Student: The target is a nucleotidyltransferase domain-containing protein from Chloroflexota: MSAKPFDTSVLDAALERERLALERERRQVVDRVLHLLDRWGPVYGIRSAYLFGSVARPGRFRQNSDVDLAVEQIDSQSFFRAWGHLSAELGRSLDLVELAHCPFAAKIRREGIEWTQST

The starting design is a 75-residue minibinder: NSFTPYEQIARASLIRKVQRLKRERRRADEAGEGDGEEARSLDLQIEYFEITFIRLWPQHRGVYPPASELALLDQ

What does the site look like?

Tutor: The target offers a helical face with F79, F80, W83 and G84, an acidic patch of D66, D68 and D95, and a strand and loop running from V97 to F104. The binder's first helix lays Y6, A10, S13 and L14 against the helical face and points K17 and R20 at the acids. Its second helix brings Q45, Y48 and F49 to the strand and loop. All structures here are predicted, and every change in binding is computed from them rather than measured.

Student: What happens with L14I, in the binder's first helix?

Tutor: It gives a predicted gain and becomes the working design. Both leucine and isoleucine rest against the target's W83, so the contacts don't explain the difference. Branching nearer the backbone may fit that ring better.

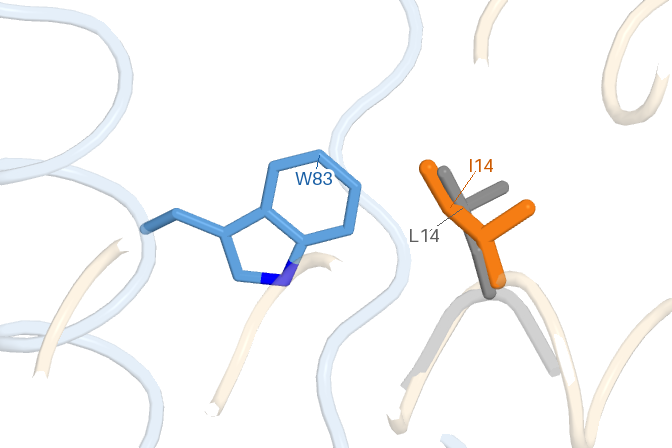
L14I beside target W83, with the old side chain gray, the new one orange and the target blue. Throughout, dashed lines are the polar contacts of just the one model drawn; only those that persist from model to model count as bonds in the text.

Student: And R20K, farther along that helix?

Tutor: Predicted binding is about the same, so R20 stays. Lysine keeps the positive charge and the salt bridge to the target's D66.

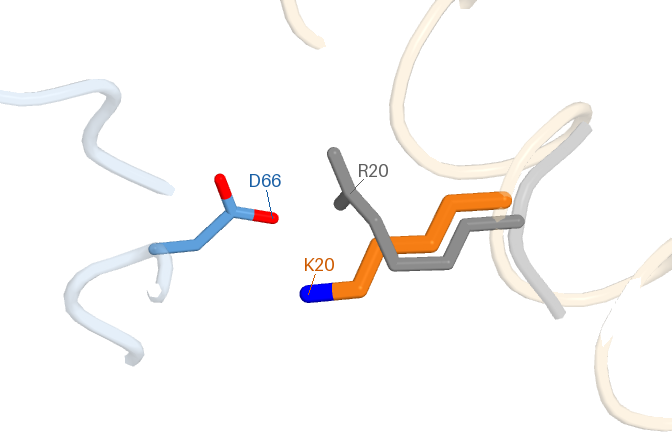
R20K with target D66.

Student: What about S13M, also in the first helix?

Tutor: That mutant shows a large predicted loss and is dropped. Serine touches the target's W83 and hydrogen-bonds to D95 and the backbone of L94. Methionine keeps only the W83 contact. Either the missing bonds or the added bulk could be responsible.

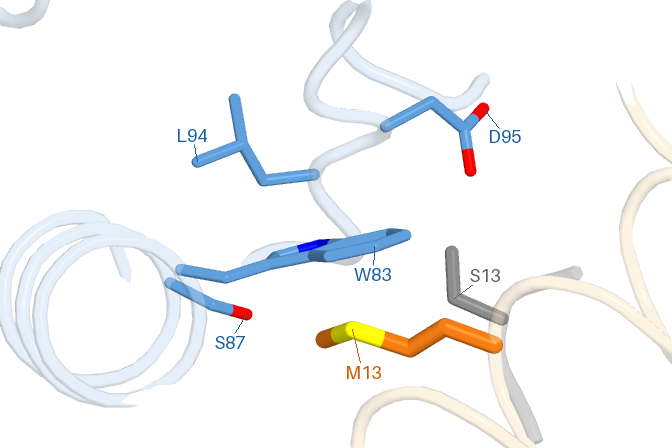
S13M with target W83, S87, L94 and D95.

Student: How does S13A compare?

Tutor: There is no appreciable predicted change, and serine stays. Alanine also touches W83 and gives up the same hydrogen bonds, which suggests that methionine's problem is its size.

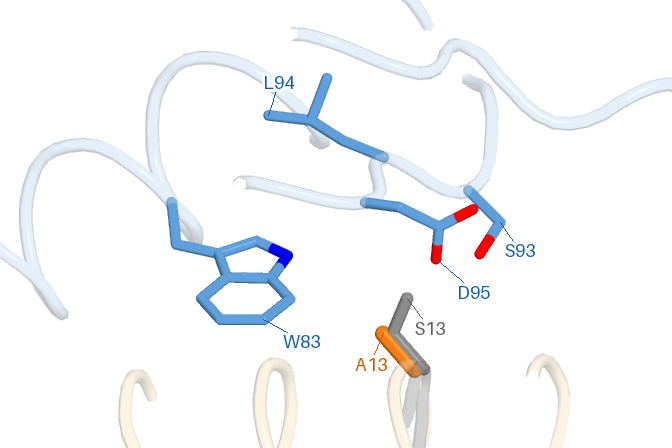
S13A with target W83, S93, L94 and D95.

Student: And S13H?

Tutor: A predicted loss, so it is set aside. Histidine preserves serine's contacts and adds a hydrogen bond to the target's S93. The likely reading is that extra bonding cannot pay for fitting a ring into a tight space.

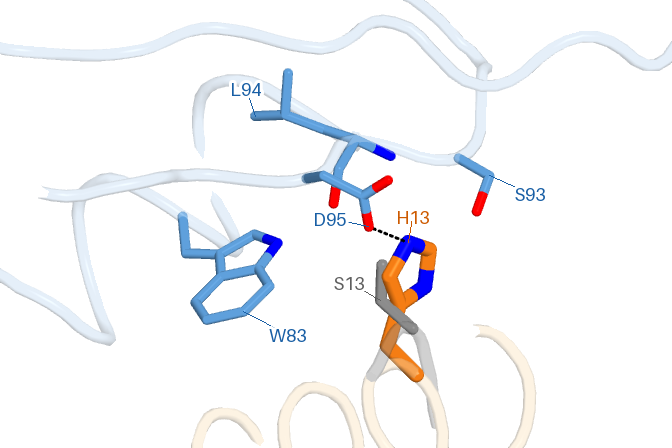
S13H with target W83, S93, L94 and D95.

Student: What does Q45D do in the second helix?

Tutor: It brings a large predicted loss, and Q45 is retained. Glutamine lies against the target's F104, whereas the mutant cannot be placed on the target with confidence, so its contacts are unknown. Aspartate is shorter, charged and less suited to helices, any of which might matter here.

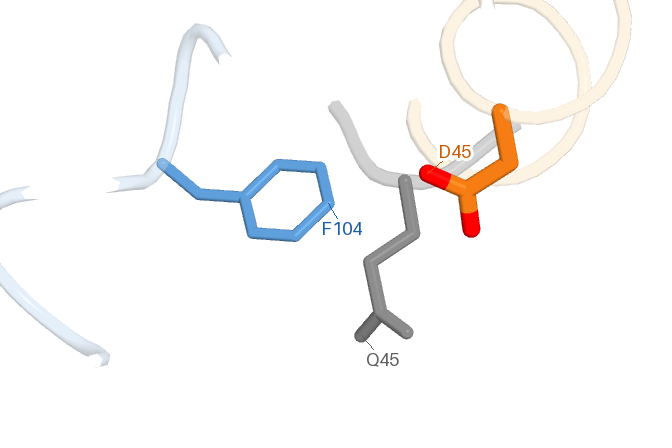
Q45D with target F104.

Student: Back in the first helix, what about S13T?

Tutor: The prediction is essentially level, leaving serine in place. Threonine touches the target's W83 without serine's hydrogen bonds. Since serine, alanine and threonine fare alike, and histidine and methionine fare worse, small size seems to be the requirement.

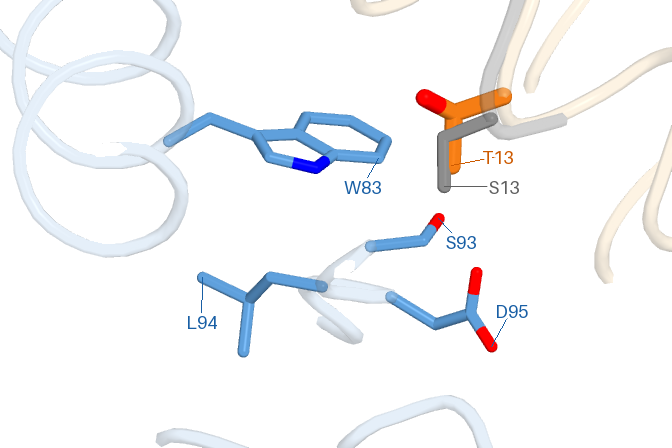
S13T with target W83, S93, L94 and D95.

Student: And A10L, about a turn earlier?

Tutor: The predicted loss is large, so alanine stays. Leucine still meets the target's F80 and W83, but its neighbors shift. Binder Y6 leaves target R81 and hydrogen-bonds to the backbone of F80 and G84, while binder E7 and S13 lose touch with F80 and W83, respectively. Binder E37 also comes near the like-charged target E111. The larger side chain probably wedges the helix out of its close fit.

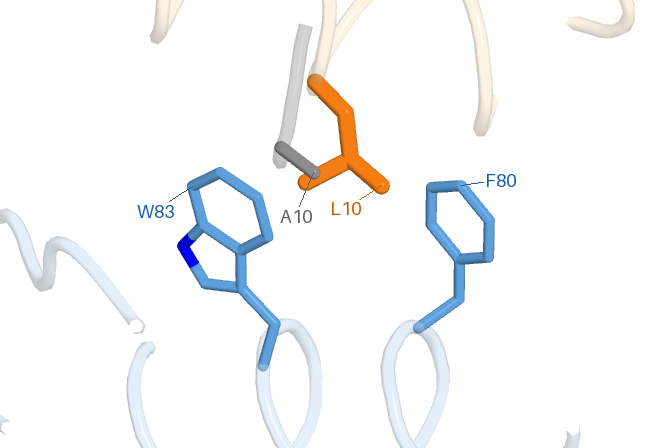
A10L with target F80 and W83.

Student: How does F49V fare, in the second helix?

Tutor: It yields a predicted gain and joins L14I in the working design. Phenylalanine lies against the target's D95 and V97, while valine has no lasting target contact. Elsewhere, binder I14 and T52 now reach target F80, and binder Y6 reaches H85. Binder Y6 and E7 lose F80, and S13 loses its bond to the target's L94 backbone. Removing a bulky ring beside an acidic residue may let both helices settle more favorably.

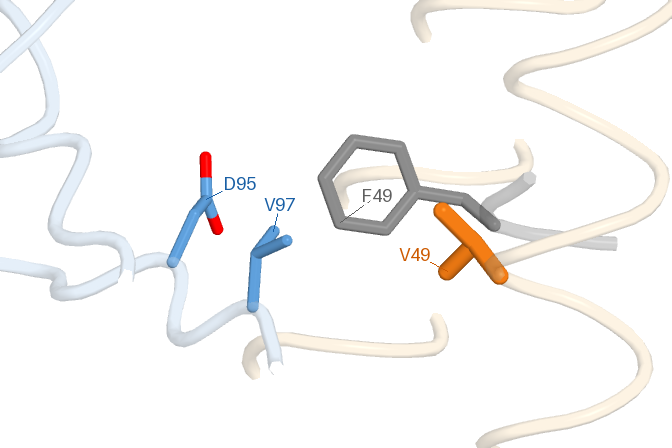
F49V with target D95 and V97.

Student: What about Q59N, later in that helix?

Tutor: Little changes in the prediction, and Q59 remains. Glutamine only grazes the target's S76, Q77 and F80, and the shorter asparagine makes no consistent contact, so there is apparently little to lose.

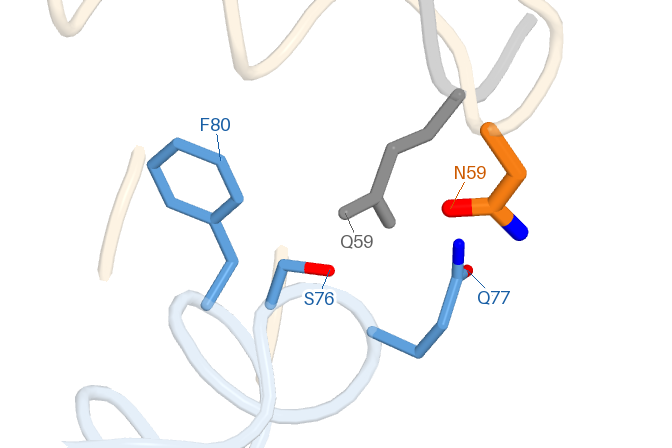
Q59N with target S76, Q77 and F80.

Student: And R20H, in the first helix?

Tutor: Neither a gain nor a loss is predicted, so R20 stays. In this working design, arginine forms salt bridges with the target's D66 and D95, and the mostly neutral histidine holds neither. Those bridges seem dispensable, perhaps because water competes well for the charges.

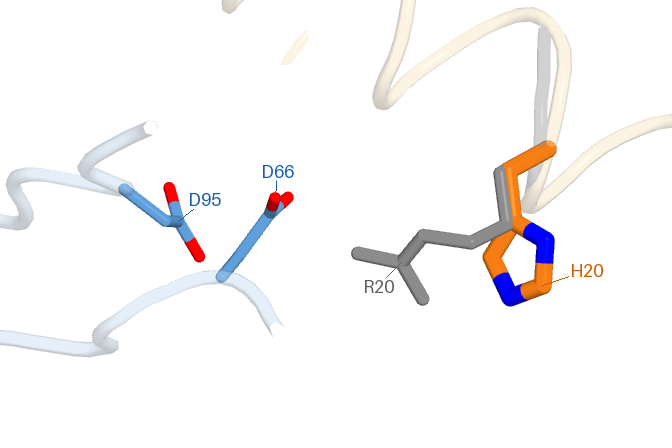
R20H with target D66 and D95.

Student: What follows from Y48N, in the second helix?

Tutor: A predicted loss follows, and the replacement is discarded. Tyrosine spreads across the target's V97, H101, C102 and P103 and hydrogen-bonds to the backbone of E98. Asparagine offers only a bond to the H101 backbone, which probably cannot make up for the surface the ring covers.

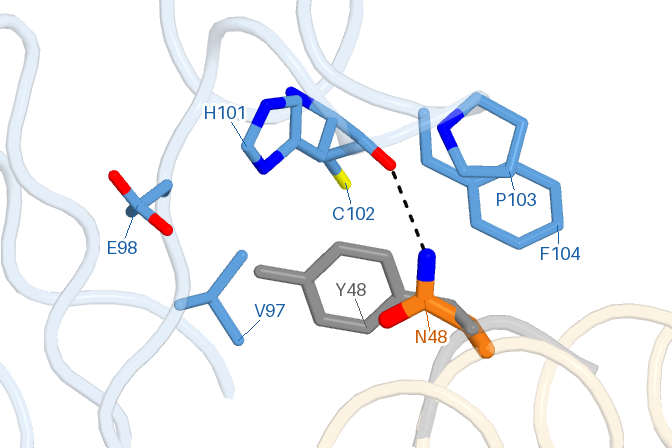
Y48N with target V97, E98 and H101 through F104.

Student: How about R16K, in the first helix?

Tutor: Predicted binding holds about steady, and R16 is kept. Lysine takes over arginine's salt bridge to the target's D66. Binder R20 loses its own bridge to D66, again suggesting that this pairing matters little.

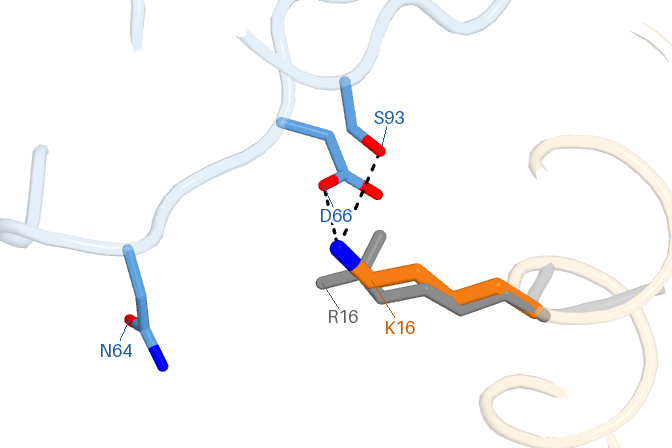
R16K with target N64, D66 and S93.

Student: And P58E, in the second helix?

Tutor: This is a predicted gain, carried into the working design. Neither residue keeps contact with the target, but nearby binder residues gain some: R55 meets target F79, H60 meets F80, and Q59 hydrogen-bonds to the backbone of S76. Proline restricts the backbone and lacks the amide hydrogen used in helical bonding, so replacing it may let this stretch sit closer. Whether glutamate itself matters is untested.

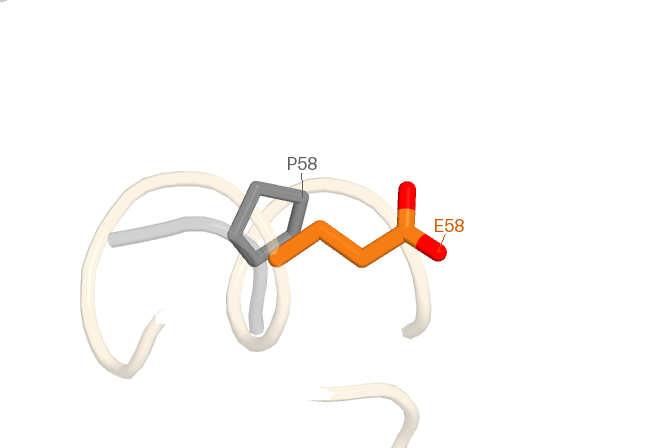
P58E, with no target residue close enough to be drawn.

Student: What does R16D do?

Tutor: It leaves predicted binding about where it is, so arginine stays. In the current working design, R16 hydrogen-bonds to the target's S93. Aspartate loses that bond and sits near the negative D66. Repulsion might be expected, and the contacts don't explain why no penalty appears.

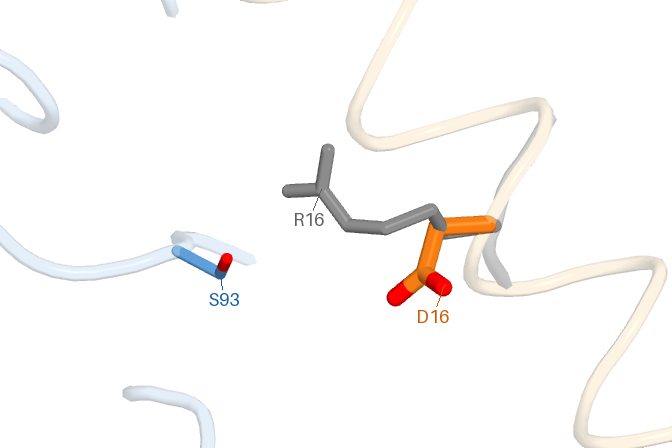
R16D with target S93.

Student: And Y48F?

Tutor: No real change is predicted, and tyrosine remains. Phenylalanine covers the same target residues, V97, H101, C102 and P103, without the bond to the E98 backbone. Taken with Y48N, this suggests that the ring matters and the hydroxyl is optional.

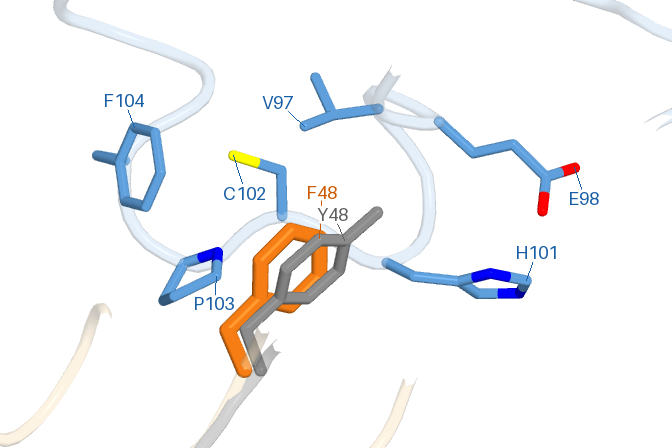
Y48F with target V97, E98 and H101 through F104.

Student: Which design comes out best overall?

Tutor: The one carrying L14I, F49V and P58E, which shows a large predicted gain over the start and a confidently modelled interface: NSFTPYEQIARASIIRKVQRLKRERRRADEAGEGDGEEARSLDLQIEYVEITFIRLWEQHRGVYPPASELALLDQ

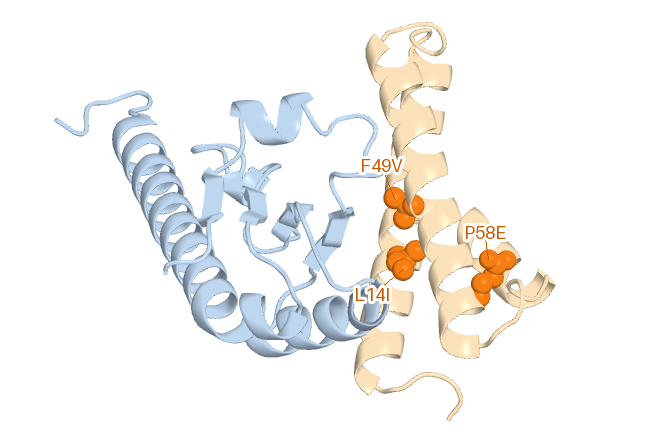
The final complex, with the target pale blue, the binder pale orange and the side chains that differ from the start as orange spheres.

Student: So what does this target want from a binder?

Tutor: The predictions favor a close, largely nonpolar fit around the target's F80 and W83, with alanine at binder position 10, a small residue at 13 and isoleucine over leucine at 14. Against the target's strand and loop, they favor an aromatic ring at 48 and glutamine over aspartate at 45. Valine at 49 and glutamate in place of proline at 58 appear to help indirectly, through the contacts of other residues.

Binder K17 pairs with the target's D68 and D95, and binder R55 with E98, though no mutant tests their importance. Positions 16 and 20 each tolerate losing their positive charge. What the predictions advise against is bulk at 10 or 13, aspartate at 45, and trading the ring at 48 for a small polar side chain.